Biochemist: The target is a P-loop containing nucleoside triphosphate hydrolase protein from leotiomyceta, possibly a single domain of it: MSISNKLFIQMSAQSIDAVIINYDLIKSFYLDNDISMDKSPRLAYHLGFAMAEDIIKQGRNILFDSMCQYNYVLETGMALAEKYGLDYRYIECRVEDIDLLDQRLKHRASLRSQPTGVNCPPPDLANADDFGTRFKTWIENPLRPLTINTIVVDSTASPEKCNDYILQHLRSPSIAQKDRTEHINHDVKLDPGSTGARNGEAINNGGSTVAEIVS

The starting design is a 67-residue minibinder: MTDDEIIEKALDLIEEKAEDEDEAEEIRELIEEAVEEGDYDKAINKADDYLFMDLGVPGDFRYLRNR

Folding the sequences together gives this model.
Amino acid sequence: MSISNKLFIQMSAQSIDAVIINYDLIKSFYLDNDISMDKSPRLAYHLGFAMAEDIIKQGRNILFDSMCQYNYVLETGMALAEKYGLDYRYIECRVEDIDLLDQRLKHRASLRSQPTGVNCPPPDLANADDFGTRFKTWIENPLRPLTINTIVVDSTASPEKCNDYILQHLRSPSIAQKDRTEHINHDVKLDPGSTGARNGEAINNGGSTVAEIVS
Amino acid sequence: MTDDEIIEKALDLIEEKAEDEDEAEEIRELIEEAVEEGDYDKAINKADDYLFMDLGVPGDFRYLRNR
């Protein structure tokens, strides 16, 4: 399966009616237009979140697809969700087998900004020394939010199973279970007699989601 | 490396690479405040974020802590 992460990410975005912000597409655009690798990552995140905010104002859900390596990405995504009263979700795509990951990277249609293997840095990386070690360290020590449940997806499963797993967990609360009541979700579902007049999620600008997915 | 050694190296790199001295001083103060509070995770993450997001320098200092 040569593009398995991309496939289930697209399926999940369709299922929650979200617009995908593709960080690597933006970063590769900058590289293709003579913005160096020491500036392109910063500019790509700044533009990506500016676009995300504009799309949120249009009433759409966001699926921010990036390799989250810095707290800036987490903090900005959470702050954006808080600013607009949205649900924030965090999804980590995981491949435990480093050799399988290497094969996937080598067989995918990679954008210019993307590595083509676990020891194969993107071509524009100025200091590629130790890339394989740094990349492996990133994979083994993913950045995760402290107070938000991380949805960890085994991306070696079929795209359909990955999507089903994501959707199942998106129905659960984003905060650790002992820190959040399920009553919010139950109240939406429980009372047929009182729900006849309203659907708070889609009708009243409620229910938009900012999700970050780390692939 | 120790957390203190990592933070010292990160602050040195910030001083070397910073283009806006007022901004760099504000970041340094936030990092030092976090260290004073004993929150080394916060200090190192703030330094890595500033180096990468504002200065375009891959820091990766938070990954040195696993040693």

Structural biologist: All structures and binding effects here are model predictions, not experimental findings.

Biochemist: The first mutant carries the binder replacements R62Q and N66D. Arg62 hydrogen-bonds to the backbone of target Gln69 and rests against Gln69 and Tyr70, while Asn66 has no lasting contact. Does predicted binding survive intact?

Structural biologist: Yes, it is about the same. Neither new residue holds on to the target, but binder Tyr63 takes over the bond to the Gln69 backbone, which may compensate. The starting design remains the current lead.

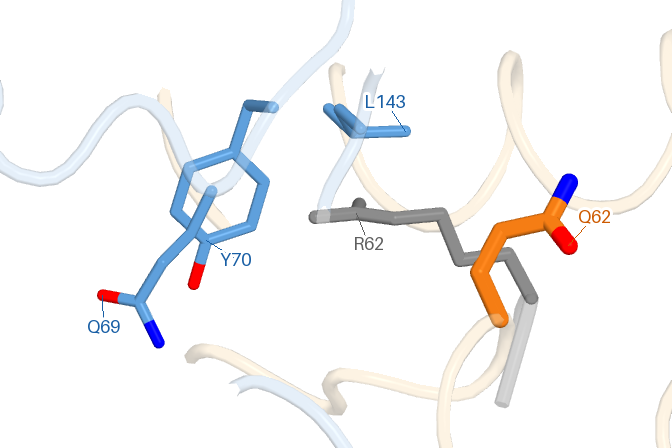
R62Q near target Gln69, Tyr70 and Leu143, with the old side chain gray, the new one orange and target residues blue. Here and below, any dashes link polar atoms that lie close in one sampled model; only those that persist from model to model count as bonds in the text.

Biochemist: In the binder's third helix, Phe52 lies against target Pro41, Tyr45 and Tyr70, and Met53 against Arg42, Tyr45 and Tyr72. True or false: F52E with M53N strengthens predicted binding.

Structural biologist: False; it gets weaker, and the mutant cannot be placed reliably on the target. Charged or polar side chains probably make poor substitutes on this tyrosine-rich surface, though either replacement could be responsible.

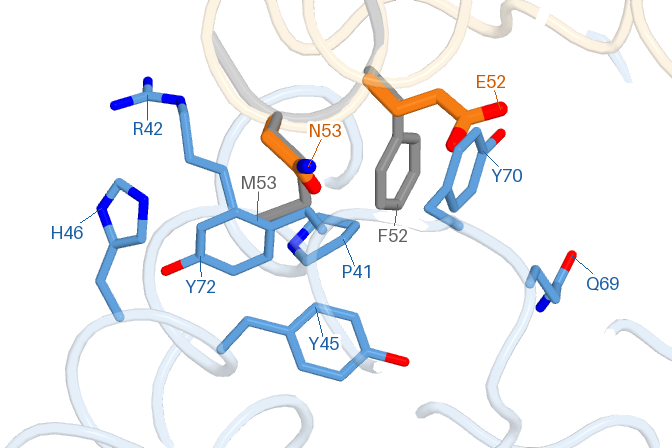
F52E and M53N laid onto the earlier pose, with target Pro41, Arg42, Tyr45, Tyr70 and Tyr72.

Biochemist: Binder Asp60, in a loop, forms a salt bridge with target Arg134 and both touches and hydrogen-bonds to Trp138. Would D60R be a step backward?

Structural biologist: No, a predicted step forward, and it becomes the current lead. Arg60 still touches Trp138 but puts its positive charge near Arg134. Binder Asn45 also loses a hydrogen bond to target Asn71, and binder Arg62 leaves Tyr70. These contacts don't explain the gain, but the salt bridge appears dispensable.

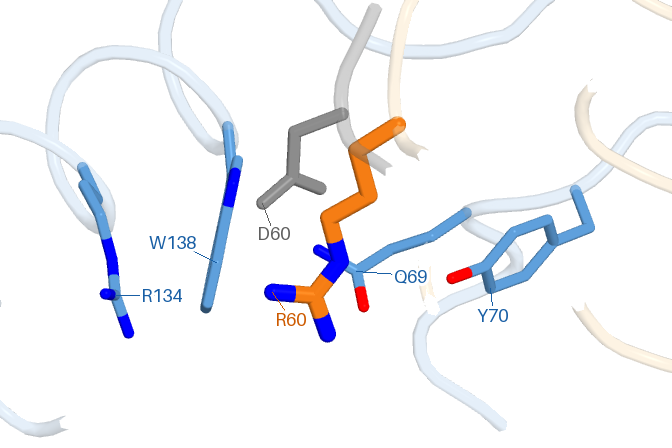
D60R with target Gln69, Tyr70, Arg134 and Trp138.

Biochemist: Binder Asp48 sits against target Tyr70, and Tyr63, in the fourth helix, against target Thr137, Trp138 and Asn141. Tag the predicted binding of D48Q with Y63F: better, worse or tie.

Structural biologist: Worse, by a wide margin, with no dependable binding arrangement. One replacement removes a charge and lengthens the side chain, and the other removes a hydroxyl. Both look mild, and this pair cannot show which matters.

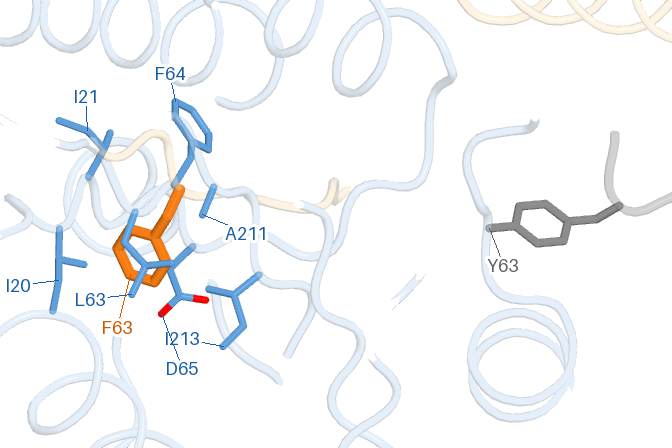
Y63F laid onto the earlier pose, with target residues including Ile20, Ile21, Leu63, Phe64 and Asp65.

Biochemist: Pro58, in the binder's loop, only grazes target Tyr70. Can you tell me whether P58N improves or worsens predicted binding?

Structural biologist: It worsens it, and the mutant's position on the target becomes uncertain. Such a faint contact hardly explains that. Perhaps asparagine gives up proline's restraint on the loop without offering anything in return.

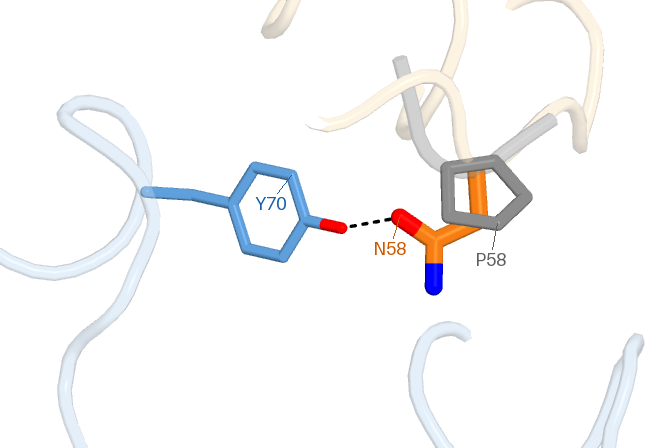
P58N beside target Tyr70.

Biochemist: In the current lead, binder Arg62 hydrogen-bonds to the backbone of target Gln69 and Asn141 and leans on Leu143. Is R62F predicted to strengthen or weaken binding?

Structural biologist: To weaken it greatly, leaving no trustworthy picture of the complex. A phenyl ring cannot donate hydrogen bonds to backbone carbonyls. Since glutamine is tolerated in the first mutant, I infer that this position suits a flexible polar side chain, not necessarily a charged one.

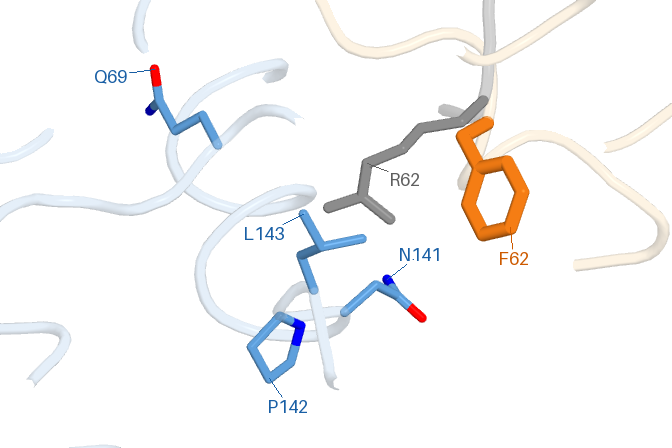
R62F with target Gln69, Asn141, Pro142 and Leu143.

Biochemist: Binder Pro58 still just brushes target Tyr70, and Asn66 has no regular partner. Does predicted binding survive P58E with N66Y intact?

Structural biologist: Yes, and it improves greatly, so both replacements enter the current lead. Glu58 reaches target Pro41, and Tyr66 settles against target Thr137 and Asn141. The longer side chain and the broad ring plausibly enlarge the interface, but I can't divide the credit between them.

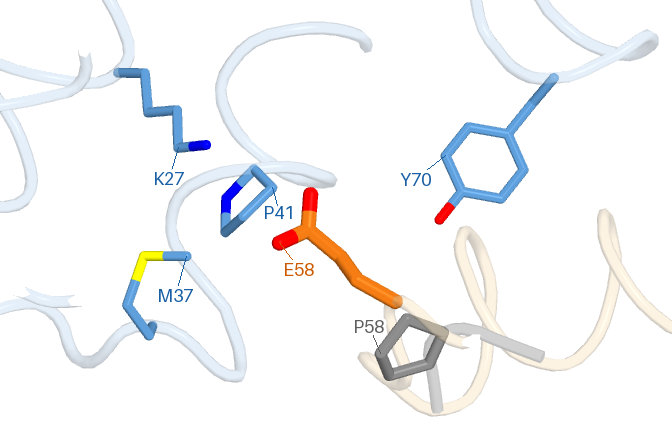
P58E with target Lys27, Met37, Pro41 and Tyr70.

Biochemist: Binder Tyr63 covers target Thr137, Trp138 and Asn141. True or false: Y63I strengthens predicted binding.

Structural biologist: False; it gets much weaker. Ile63 keeps Thr137 and Trp138 but misses Asn141, and binder Tyr66 comes away from Thr137. Tyrosine's length and shape probably support this whole patch. The earlier mutant containing Y63F leaves open whether the hydroxyl matters too.

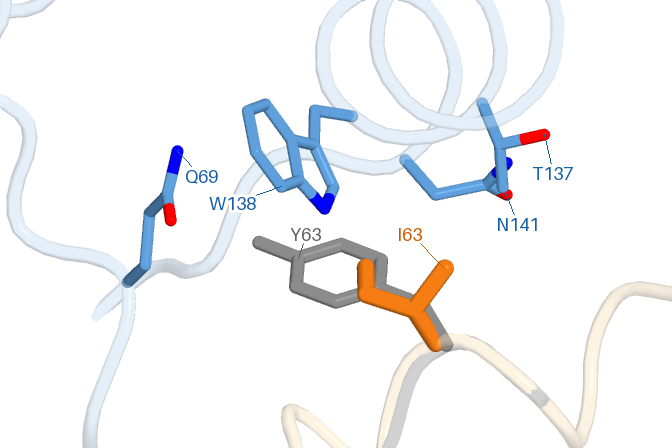
Y63I with target Gln69, Thr137, Trp138 and Asn141.

Biochemist: Leu55, in the binder's third helix, makes no persistent contact with the target. Would L55G be a step backward?

Structural biologist: Yes, predicted binding worsens sharply, and the binder shifts. Gly55 gains a backbone-to-backbone hydrogen bond with target Asp38, and binder Phe52 a backbone bond to Tyr70. However, binder Asp48 loses its contact with target Tyr70, Phe52 with Tyr45, and Met53 with His46. Glycine favors helices poorly and fills little space, so leucine may be keeping the binding helix in shape.

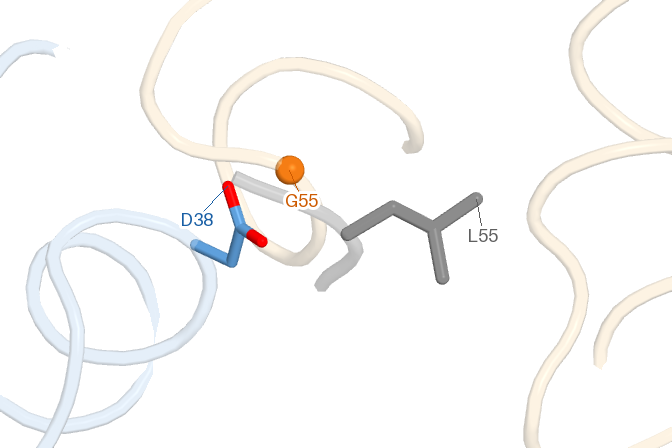
L55G near target Asp38, with the old binder laid onto the new pose.

Biochemist: Binder Asp49 nestles against target Asn71 and Tyr72 and hydrogen-bonds to their backbone, close to the like-charged Glu75. Binder Asp54 skims target Arg42. Tag the prediction for D49E with D54Q: better, worse or tie.

Structural biologist: Worse, and by a lot. Glu49 still touches Tyr72 and stays near Glu75, but the backbone bonds are gone. Gln54 loses touch with the target, while binder Arg60 picks up Tyr70. I suspect glutamate is too long to meet that backbone, though D54Q may contribute.

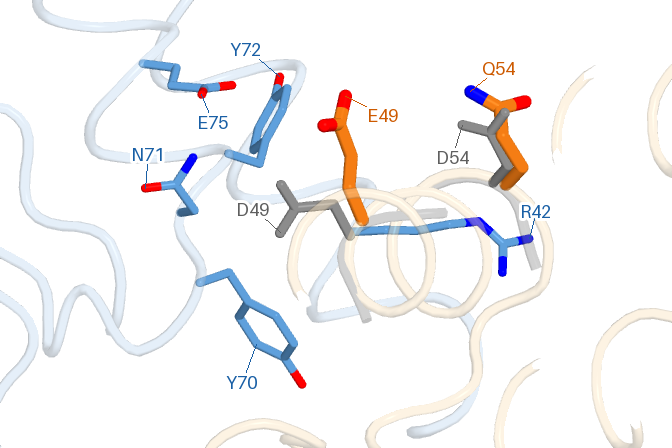
D49E and D54Q with target Arg42, Tyr70, Asn71, Tyr72 and Glu75.

Biochemist: Binder Asp54 has that faint contact with target Arg42, and Arg60 now hydrogen-bonds to target Gln69 and lies along Gln69 and Trp138. Can you tell me whether D54E with R60H improves or worsens predicted binding?

Structural biologist: It improves it, making this the current lead. Glu54 forms a backbone hydrogen bond to Arg42, and His60 rests against target Arg134. Binder Glu58 trades Pro41 for a hydrogen bond to Tyr70, and binder Arg62 gains one to the backbone of target Pro142. A mostly neutral histidine may suit Arg134 better than another arginine does, but neither replacement is isolated.

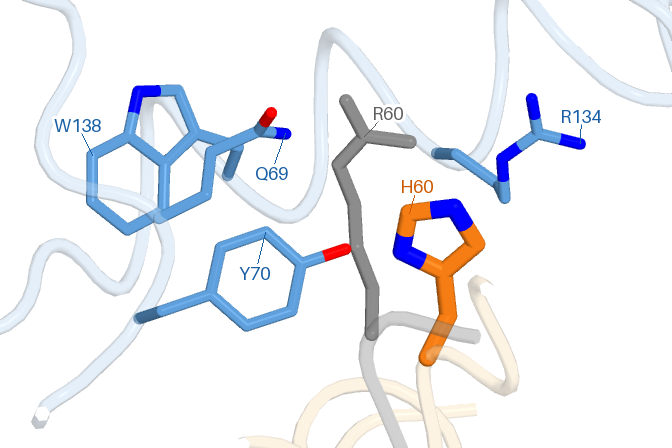
R60H with target Gln69, Tyr70, Arg134 and Trp138.

Biochemist: Leu30, in the binder's second helix, doesn't engage the target, while His60 touches target Arg134. Is L30E with H60R predicted to strengthen or weaken binding?

Structural biologist: To weaken it. Glu30 finds no partner. Arg60 bonds to target Gln69 but brings like charge near Arg134, and the Glu54 and Glu58 hydrogen bonds to the target disappear. Arginine may displace the loop, although L30E could also disturb the binder's fold.

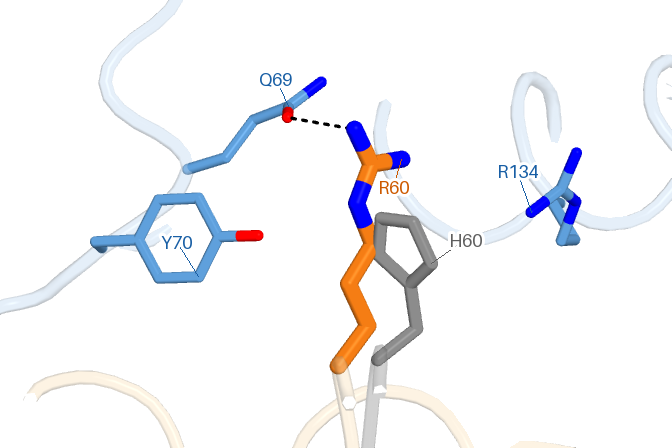
H60R with target Gln69, Tyr70 and Arg134.

Biochemist: Ile7, in the binder's first helix, also has no stable target contact. Does predicted binding survive I7V together with H60R, which again replaces the histidine lying against target Arg134?

Structural biologist: No, it weakens. Val7 stays off the target, and Arg60 again bonds to Gln69 near Arg134. Binder Glu54 and Glu58 lose their hydrogen bonds, and Arg62 loses its bond to target Pro142. Similar losses with a different companion point toward H60R.

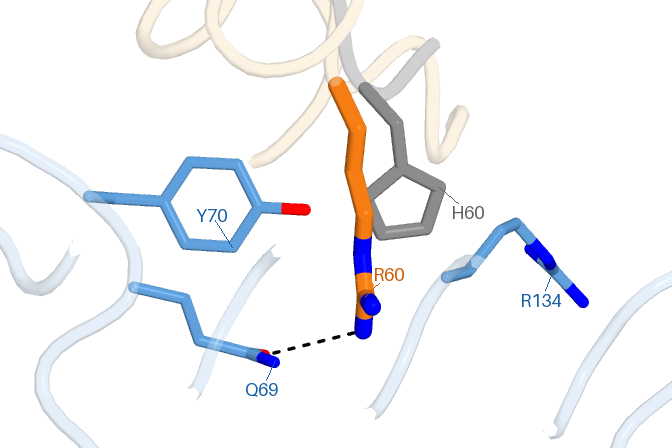
H60R from the I7V mutant, with target Gln69, Tyr70 and Arg134.

Biochemist: Binder Glu58 lies against target Tyr70 and hydrogen-bonds to it. True or false: E58A strengthens predicted binding.

Structural biologist: False; it gets weaker. Ala58 scarcely reaches Tyr70, and the bonds from binder Glu54 to target Arg42 and from binder Arg62 to target Pro142 vanish. This single replacement suggests that glutamate's reach and carboxylate help seat the loop, which would also fit the shorter asparagine's result here.

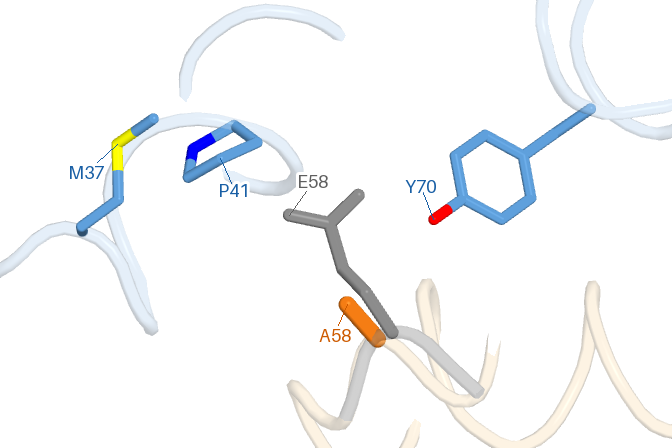
E58A with target Met37, Pro41 and Tyr70.

Biochemist: Binder His60 meets target Arg134, while its neighbor Phe61 makes no sustained target contact. Would H60R with F61L be a step backward?

Structural biologist: Yes, predicted binding worsens. Leu61 engages nothing on the target. Arg60 bonds to Gln69 and touches Trp138, still near Arg134, while binder Glu58 loses its bond to Tyr70 and Arg62 its bond to Pro142. Every return to arginine costs the Glu58 bond, so histidine seems preferable, though H60R never appears alone.

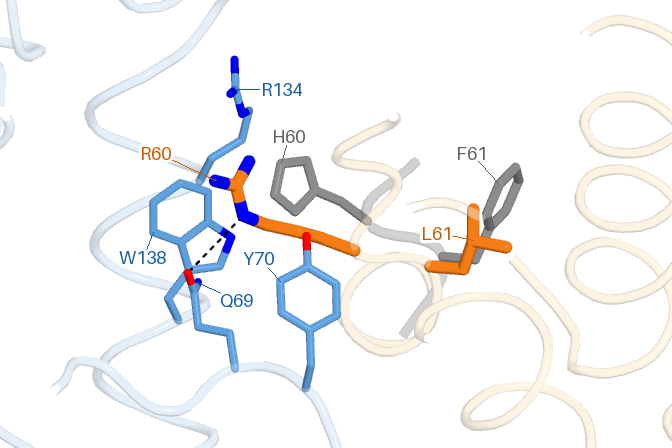
H60R and F61L with target Gln69, Tyr70, Arg134 and Trp138.

Biochemist: Arg67, at the binder's C-terminus, forms a salt bridge with target Asp130. Tag the prediction for R67Q: better, worse or tie.

Structural biologist: Tie, so the current lead stays. Gln67 lets go of the target. Binder Tyr63 leaves Trp138, hydrogen-bonds to Asp130 and touches target Thr133 and Arg134. That may compensate, or a salt bridge at the chain's end may simply be worth little.

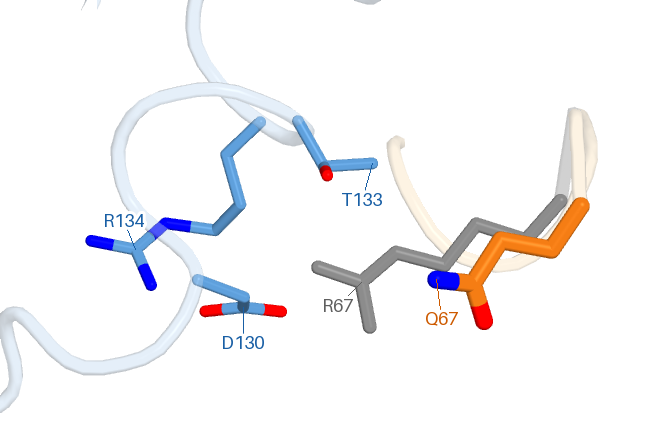
R67Q with target Asp130, Thr133 and Arg134.

Biochemist: Binder Asn45 touches target Asn71, and Asp49 grips the backbone of Asn71 and Tyr72. Can you tell me whether N45H with D49S improves or worsens predicted binding?

Structural biologist: It worsens it greatly. His45 still touches Asn71, but Ser49 bonds only to the Tyr72 backbone. The Glu54 and Glu58 hydrogen bonds go, as does His60's contact with target Arg134. Together with D49E, this suggests that aspartate's length and carboxylate fit that backbone particularly well, although each mutant carries another replacement.

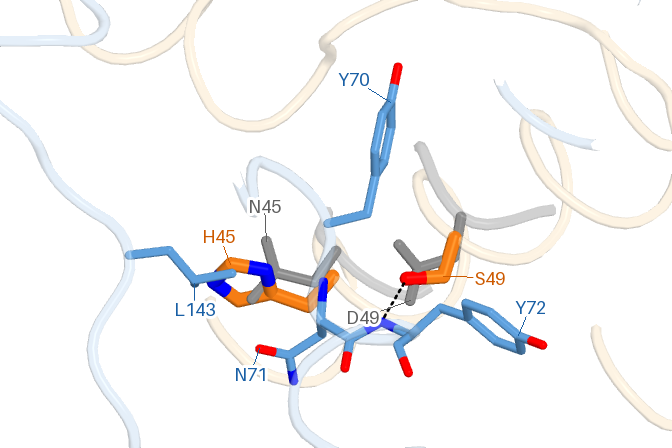
N45H and D49S with target Tyr70, Asn71, Tyr72 and Leu143.

Biochemist: Which design comes out best overall?

Structural biologist: The current lead, carrying D54E, P58E, D60H and N66Y, is predicted to bind far better than the start, with a confidently modelled interface: MTDDEIIEKALDLIEEKAEDEDEAEEIRELIEEAVEEGDYDKAINKADDYLFMELGVEGHFRYLRYR

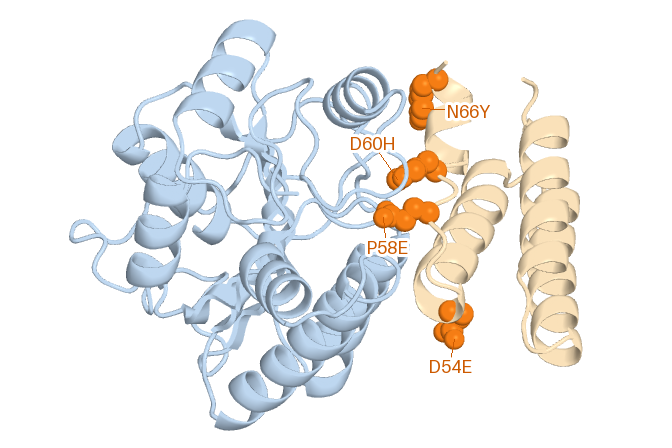
The whole final complex, with the target pale blue, the binder pale orange and side chains that differ from the start as orange spheres.

Biochemist: So what does this target want from a binder?

Structural biologist: In the binder's third helix, the predictions favor hydrophobic Phe52 and Met53 against the target surface around Pro41, Arg42, Tyr45, Tyr70 and Tyr72. They favor Asp49 at the backbone of target Asn71 and Tyr72, despite nearby Glu75, with binder Asn45, Asp48 and Glu54 lining this part of the interface.

In the loop, they favor glutamate at 58 to reach target Tyr70 and, less certainly, histidine at 60 beside target Arg134. In the fourth helix, they favor a flexible hydrogen-bond donor at 62 and tyrosines at 63 and 66 over target Thr137, Trp138 and Asn141. The terminal salt bridge looks optional.

They argue against glycine at 55, asparagine or alanine at 58, phenylalanine at 62 and isoleucine at 63. Paired replacements also caution against making 52 and 53 polar, resizing Asp49 or combining D48Q with Y63F.